# Interface mutations in a nanobody against a Leptospira acyltransferase

The target, an acyltransferase from Leptospira: MGRLYLYGADGEIRIGNDCSINTNVVVGGSGGLISIGNDVLIGPNVVLRTADHGTELGELMRKQRHKRGTIIIEDDVWIASNVVVTKDVKISVGSVIAAGAVVTRDTEPYSVNAGIPAKKIGMRRK

The starting nanobody, numbered sequentially rather than by an antibody scheme: QVQLQESGGGLVQAGGSLRLSCAASGSISGESIVGWYRQAPGKQREFVAISYEDNTQAAGSVKGRFTISRDNAKNTVYLQMNSLEPEDTAVYYCNVLPDYSEYWGQGTQVTVSA

Computed backbone of the complex, before any changes:
């Protein structure tokens, strides 16, 4: 059973042309921005997470709001199934993210990335 | 289009070894990303090992014990599993990303008894 799950009243999601977004993609746009370029493929069960709880020094936990963030997915990116992308990550043009990876840092253009946390394991061939 | 068939699972005692195979119905090249994943009861599917070109990576929990390999001429991906532990009990799935398409096999059960 597949679905695109969106939540967050004041978040923004931008999606370019010719994208394919598969089933069970959860987009956490709670006050954050998710920007997806052109020709992006996103596999099933992918989570794009733009928020964490605040942990700033000197504040009570219940007073802290979820920190909002941005996820940028540039053109020609391919995200395979069961990937998690955390806030403030740019997945650079042409990147491939292998199944099951957790992406916590920006990727290099045209890189192939895998694992938990995701690390570059190669470059795409043209 | 590409069909994947895992084999080689079974029951094995702790400390033992198994070799899993994944036969693909179509060509896999060094440019295909190939991998093994596993899912234990009540858990989400997790990364085990992956190969891209001549590079491989394994999850920390299996590093040094499991080795992914591939024979592109036979369109087959392997997982050599050594020093098996009860915590390795799971259904193991083959995954192949050849050309903007993603394919999964149906899985093979591995059960490691104490």

All structures and mutational effects described here are computed predictions, not experimental measurements.

## CDR2 and CDR3 across the binding site

The first mutant changes binder glutamate 53 to glutamine in CDR2 and serine 101 to glycine in CDR3. Glu53 forms a salt bridge with target Arg125, while Ser101 grazes target Trp78. Of the starting design and this mutant, neither is predicted to be the better binder, so the start remains the current lead. Gln53 only brushes target Met123 and Arg125, and binder Tyr52 and Tyr100 lose some packing, apparently at little net cost.

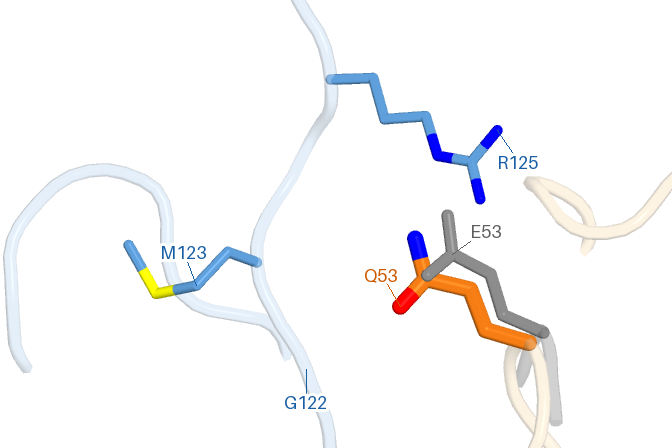
Glutamate 53 to glutamine beside target Met123 and Arg125, with the old side chain gray, the new one orange and target residues blue. The close-ups each come from a single predicted structure, whose polar contacts are dashed; some don't hold up in repeat predictions, and the text doesn't count them.

The next mutant pairs asparagine 55 to tyrosine with tyrosine 100 to isoleucine. Binder Asn55 hydrogen-bonds to the backbone of target Ile121, and Tyr100 rests against target Leu41, Trp78 and Arg124, hydrogen-bonding to the arginine. After these mutations, the nanobody is expected to bind far more loosely. It cannot be placed reliably on the target, and neither mutation can be blamed individually.

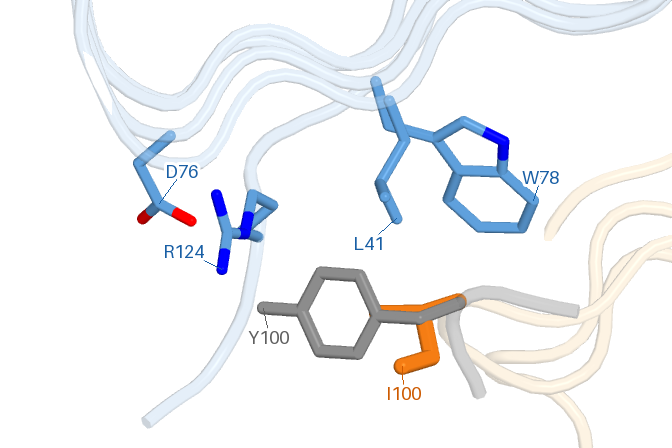
Tyrosine 100 to isoleucine, with target Leu41, Asp76, Trp78 and Arg124.

Tyrosine 52 to serine is tested alone. This CDR2 tyrosine covers target strand residues Val112, Ile121, Gly122 and Met123 and hydrogen-bonds to the Met123 backbone. The predicted consequence for complex formation is a large loss. No dependable binding mode emerges, suggesting that a small polar side chain cannot replace the ring over this largely nonpolar patch.

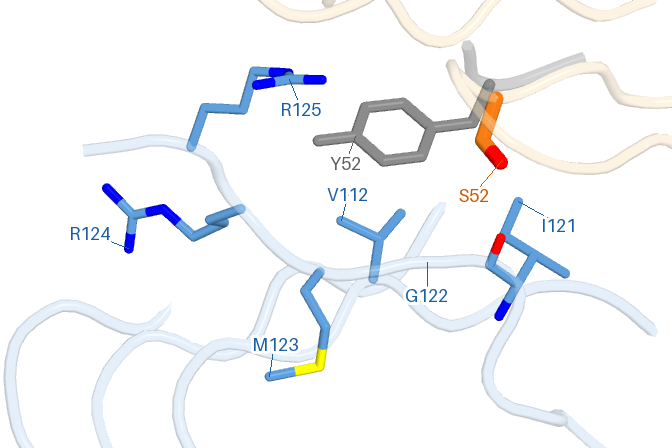
Tyrosine 52 to serine, superimposed on the earlier pose, with target Val112 and Ile121 through Arg125.

Isoleucine 50 to lysine accompanies asparagine 55 to aspartate, both in CDR2. Ile50 touches target Ala114, and Asn55 bonds to the target backbone at Ile121. Of the two designs, the current lead is by far the better predicted binder. The mutant's placement is uncertain. Lysine may bring charge into a nonpolar contact, and aspartate lacks the amide hydrogen-bond donor, so either could contribute.

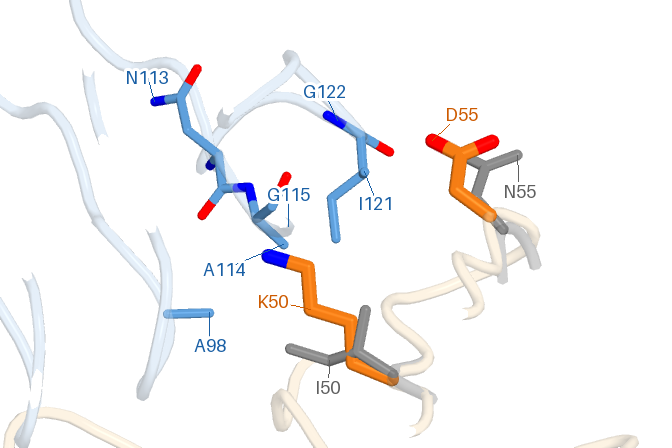
Isoleucine 50 to lysine and asparagine 55 to aspartate, superimposed on the earlier pose near target Ala114 and Ile121.

Tyrosine 52 to arginine is combined with leucine 97 to phenylalanine. Binder Tyr52 lies across the target strands, while Leu97 in CDR3 meets target Trp78 and Ala80. With both mutations, modelled binding is much weaker. No credible complex is available to explain this, although charge on the strand patch or crowding by phenylalanine is plausible.

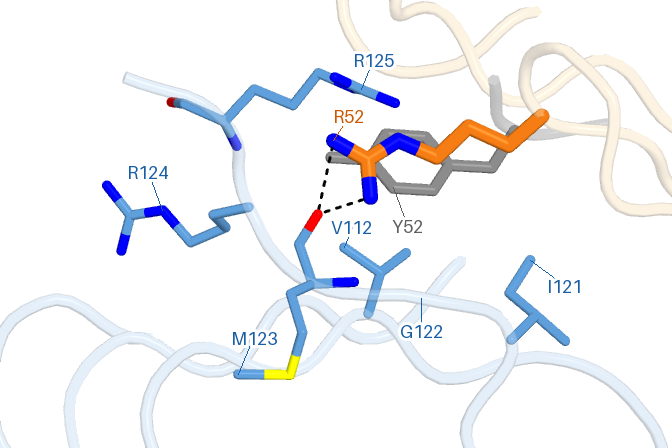
Tyrosine 52 to arginine, with target Val112 and Ile121 through Arg125.

## The target loops around Trp78 and Arg125

Tyrosine 100 to arginine replaces the CDR3 ring that contacts target Leu41, Trp78 and Arg124. The computed effect on complex formation is a gain, and this mutant becomes the current lead. Arg100 retains packing against target Leu41 and Trp78, forms a salt bridge with Asp76 and hydrogen-bonds to the Asp39 backbone. Binder Leu97 also reaches target Ala98. Arginine probably suits this site because its aliphatic stem covers nonpolar surface while its charged tip reaches an acidic partner.

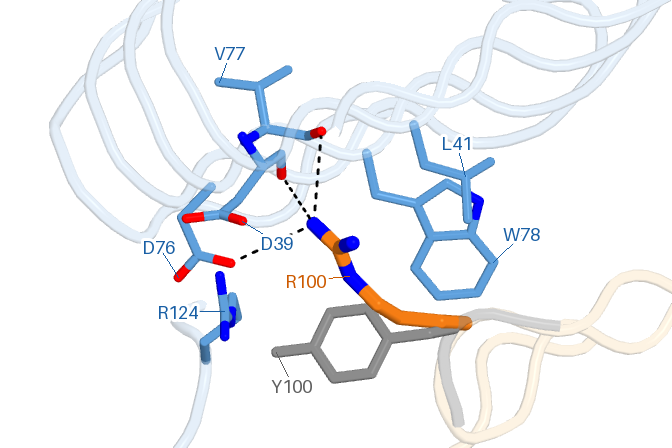
Tyrosine 100 to arginine, with target Asp39, Leu41, Asp76 and Trp78.

Glutamate 53 to glutamine returns, now with glutamine 57 to aspartate in CDR2. In the current lead, Glu53 only skims target Met123 and Arg125, and Gln57 skims target Ala114, Gly115, Lys119 and Ile121. Of the two designs, the mutant is the better predicted binder, and both mutations are carried forward. Gln53 hydrogen-bonds to the target's Met123 backbone and lies against Arg125, whereas Asp57 has no persistent contact. Binder Ile50 gains target Ile121, and Tyr52 loses its packing against target Met123. The new hydrogen bond may help, but the earlier Gln53 mutant shows no gain, and neither mutation is tested alone.

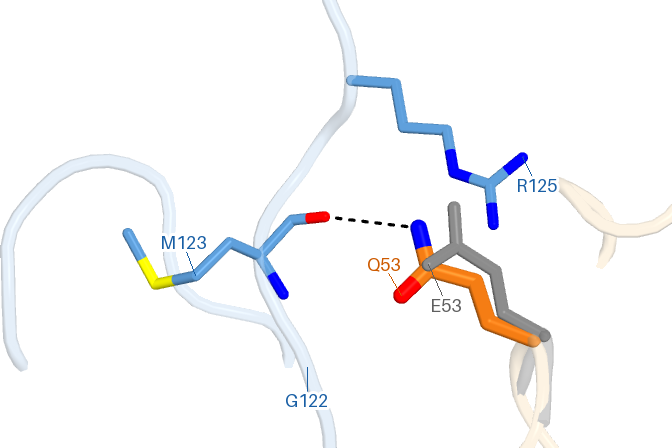
Glutamate 53 to glutamine, with target Gly122, Met123 and Arg125.

Glutamate 31 to leucine in CDR1 is paired with arginine 100 to serine. Binder Glu31 and Arg100 form salt bridges with target Arg125 and Asp76, respectively. After these mutations, the nanobody is predicted to bind much more loosely. Leu31 still leans on target Arg125 but cannot pair with its charge, and Ser100 scarcely reaches target Leu41 and Trp78. Losing these charge pairs and some CDR3 packing probably explains the drop.

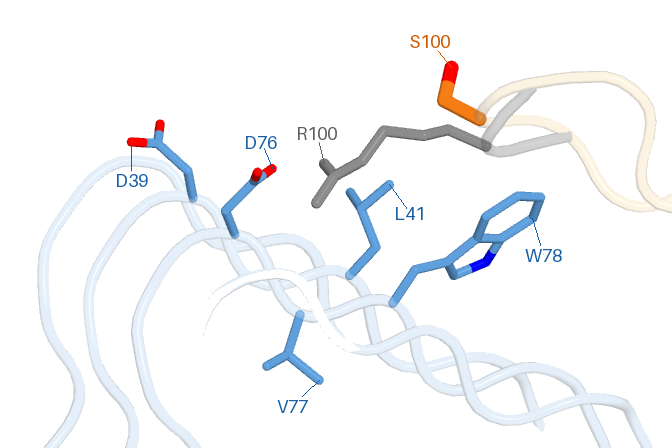
Arginine 100 to serine, with target Asp39, Leu41, Asp76 and Trp78.

Glycine 30 to aspartate in CDR1 comes with proline 98 to glutamine in CDR3. Gly30 has no stable target contact, and Pro98 grazes target Trp78. The predicted consequence for complex formation is a gain, making this mutant the current lead. Asp30 and Gln98 only brush target Arg125 and Trp78, respectively. Binder Ile33 gains packing with target Val96 and Tyr52 regains it with target Met123, while Arg100 loses it with target Trp78. Direct contacts do not explain the gain; attraction toward Arg125 or altered loop shape might.

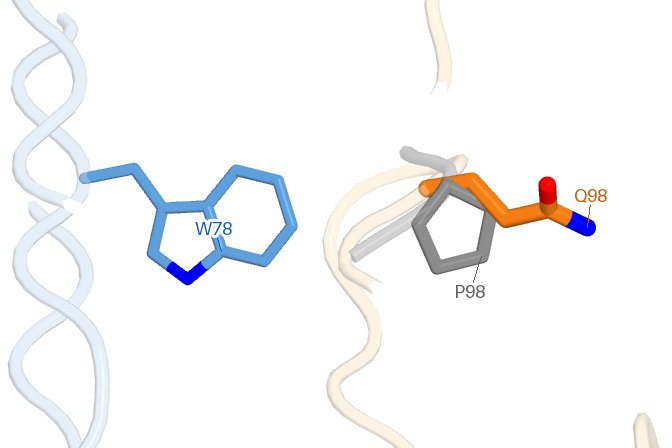
Proline 98 to glutamine beside target Trp78.

## The target strands and the CDR3 flank

Aspartate 57 to histidine alters a binder residue that, in the current lead, now forms a salt bridge with target Lys119. Neither design is predicted to bind better than the other, so Asp57 stays. His57 rests against target Lys119 and Ile121, and binder Lys63 no longer sits near the like charge of Lys119. Added packing and reduced repulsion may offset the lost bridge.

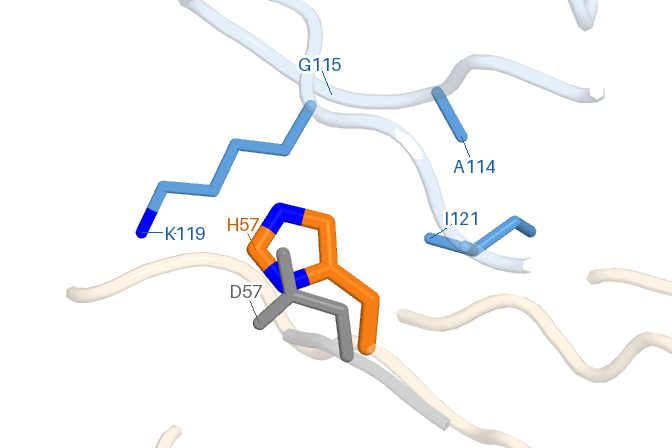
Aspartate 57 to histidine, with target Ala114, Gly115, Lys119 and Ile121.

Tyrosine 52 to glutamine is joined by glutamine 53 to methionine. Both original binder residues hydrogen-bond to the target's Met123 backbone, with Tyr52 covering the strands and Gln53 touching target Arg125. After the mutations, the nanobody is expected to bind more loosely. Gln52 preserves the backbone bond without the packing, and Met53 makes only glancing contact. A hydrogen bond from position 52 therefore seems insufficient, although the loss at position 53 may share responsibility.

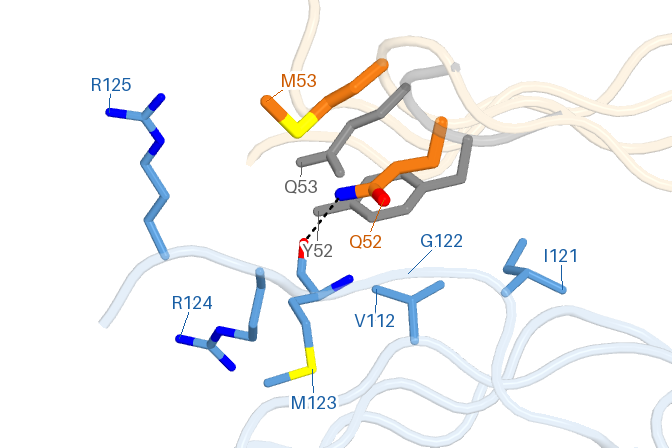
Tyrosine 52 to glutamine and glutamine 53 to methionine, with target Val112 and Ile121 through Arg125.

Glutamine 98 to asparagine shortens a CDR3 side chain that lightly touches target Trp78. The computed effect on complex formation is essentially nil, and Gln98 is retained. Asn98 touches the same ring just as lightly, consistent with a peripheral position. Binder Glu31 loses its salt bridge with target Arg125 without evident penalty.

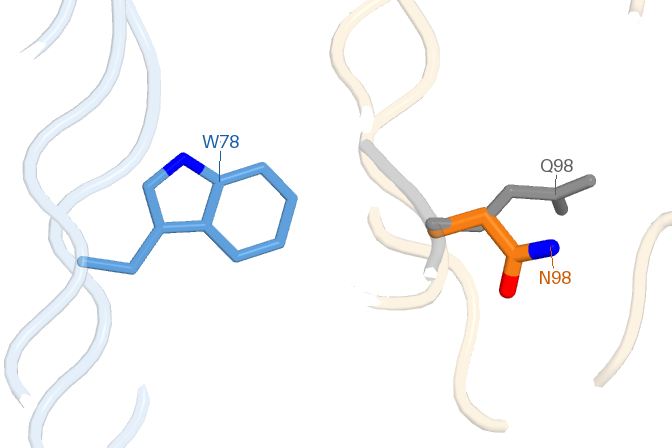
Glutamine 98 to asparagine beside target Trp78.

Isoleucine 50 to alanine and tyrosine 52 to valine are made together in CDR2. Ile50 contacts target Ala114 and Ile121, adjoining the patch under Tyr52. Of the two designs, the current lead is the better predicted binder. Ala50 hardly reaches its former partners, while Val52 keeps target Val112 and Ile121 but loses Gly122, Met123 and the backbone bond. Hydrophobic character without sufficient size appears inadequate here.

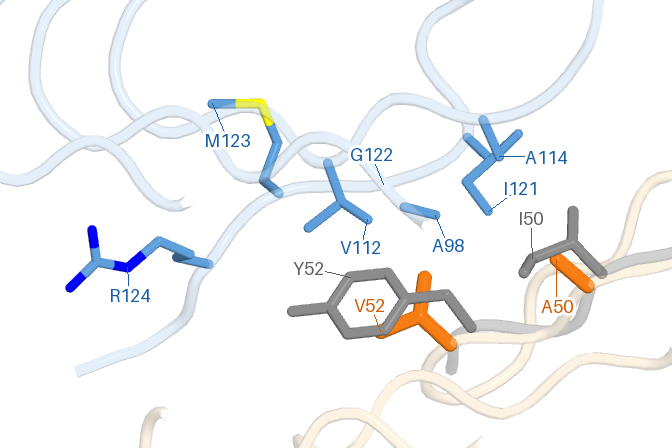
Tyrosine 52 to valine and isoleucine 50 to alanine, with target Val112, Ala114, Ile121 and Met123.

## The Ser81 loop and the CDR2 surface

Serine 101 to asparagine accompanies glutamate 102 to aspartate in CDR3. Ser101 grazes target Trp78, while Glu102 lies against target Ala80 and Ser81 and hydrogen-bonds to the latter's backbone and side chain. After these mutations, modelled binding is weaker. Asn101 remains marginal, and Asp102 keeps the hydrogen bonds but loses the packing. Binder Tyr52 also loses packing with target Met123. The extra methylene of glutamate may provide a closer fit, though its effect is not isolated.

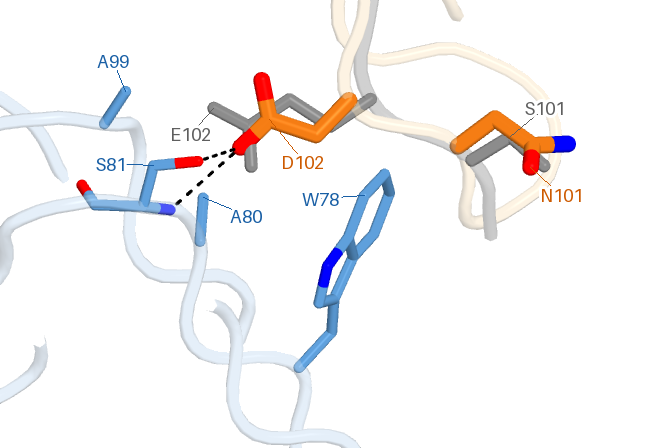
Glutamate 102 to aspartate and serine 101 to asparagine, with target Trp78, Ala80 and Ser81.

Glutamine 53 to threonine is paired with aspartate 57 to tryptophan. Binder Gln53 engages target Met123 and Arg125, and Asp57 pairs with target Lys119. The predicted consequence for complex formation is a loss. Thr53 makes no lasting contact, Trp57 settles against target Gly115, and binder Ile50 loses its packing with target Ile121. Since histidine at position 57 is tolerated, the missing salt bridge is a less likely cause than threonine's short reach or tryptophan's bulk.

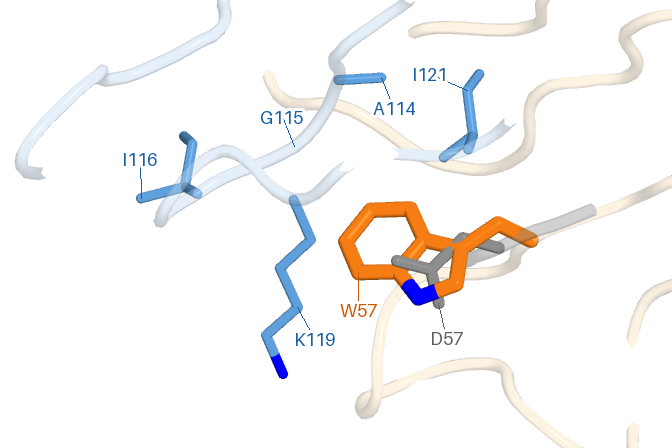
Aspartate 57 to tryptophan, with target Gly115, Lys119 and Ile121.

Tyrosine 52 to alanine and glutamate 102 to asparagine change the binder's contacts with the target strands and the Ser81 loop, respectively. Between the current lead and this mutant, the prediction strongly favors the lead. The mutant has no well-defined position on the target. Removing the ring could suffice, as it does with serine, so the effect of Asn102 remains unknown.

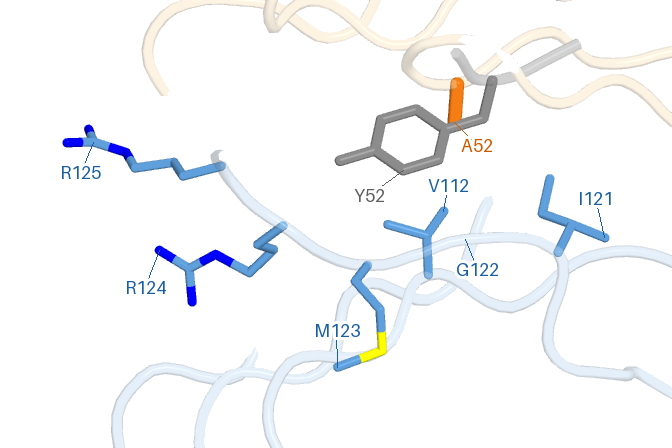
Tyrosine 52 to alanine, with target Val112 and Ile121 through Arg125.

Leucine 97 to lysine is combined with glutamate 102 to leucine. Binder Leu97 sits against target Trp78, Ala80 and Ala98, and Glu102 hydrogen-bonds to target Ser81. After these mutations, the nanobody is predicted to bind far more loosely. It adopts a different pose, in which Lys97 forms a salt bridge with target Glu12 and bonds to the Gly11 backbone, while Leu102 has no steady partner. The original site probably accommodates this exchange of polar and nonpolar side chains poorly.

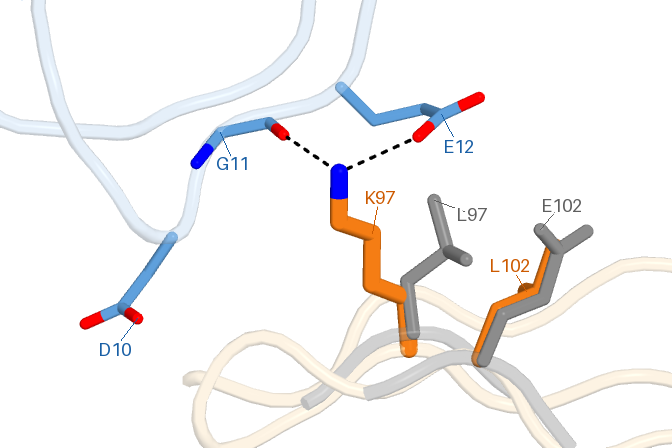
Leucine 97 to lysine and glutamate 102 to leucine, with the old binder superimposed on the new pose near target Asp10, Gly11 and Glu12.

## The whole interface

The best design carries glycine 30 to aspartate, glutamate 53 to glutamine, glutamine 57 to aspartate, proline 98 to glutamine and tyrosine 100 to arginine. It is predicted to bind far better than the start, with a confidently modelled interface.

Its sequence is: QVQLQESGGGLVQAGGSLRLSCAASGSISDESIVGWYRQAPGKQREFVAISYQDNTDAAGSVKGRFTISRDNAKNTVYLQMNSLEPEDTAVYYCNVLQDRSEYWGQGTQVTVSA

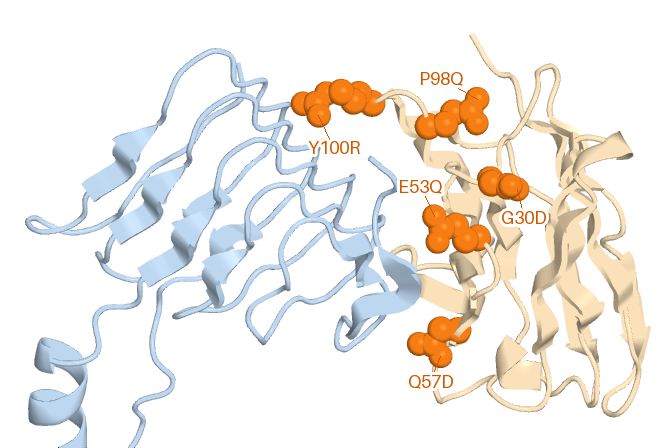
The final complex, with the target pale blue, the binder pale orange and side chains that differ from the start as orange spheres.

The predictions favor broad nonpolar coverage of the target strands, supported by hydrogen bonds to their backbone. Binder Tyr52 is central, flanked by aliphatic Ile33 and Ile50 and the amides Gln53 and Asn55. Framework Tyr37, Phe47 and Trp104 cover target Ala99 and Gly115, although no mutant tests them.

In CDR3, the models favor a long, positive Arg100 directed toward target Asp76, the only gain traced to a single mutation. Paired mutations also support nonpolar Leu97 against target Trp78 and Ala80, and full-length Glu102 at target Ser81. Acidic CDR1 residues near target Arg125 appear suitable, while binder position 57 accepts aspartate or histidine and position 98 either amide.

The predictions argue against replacing the Tyr52 ring and, less directly, against placing lysine at binder positions 50 or 97 or shortening the side chains at positions 50, 53, 100 and 102.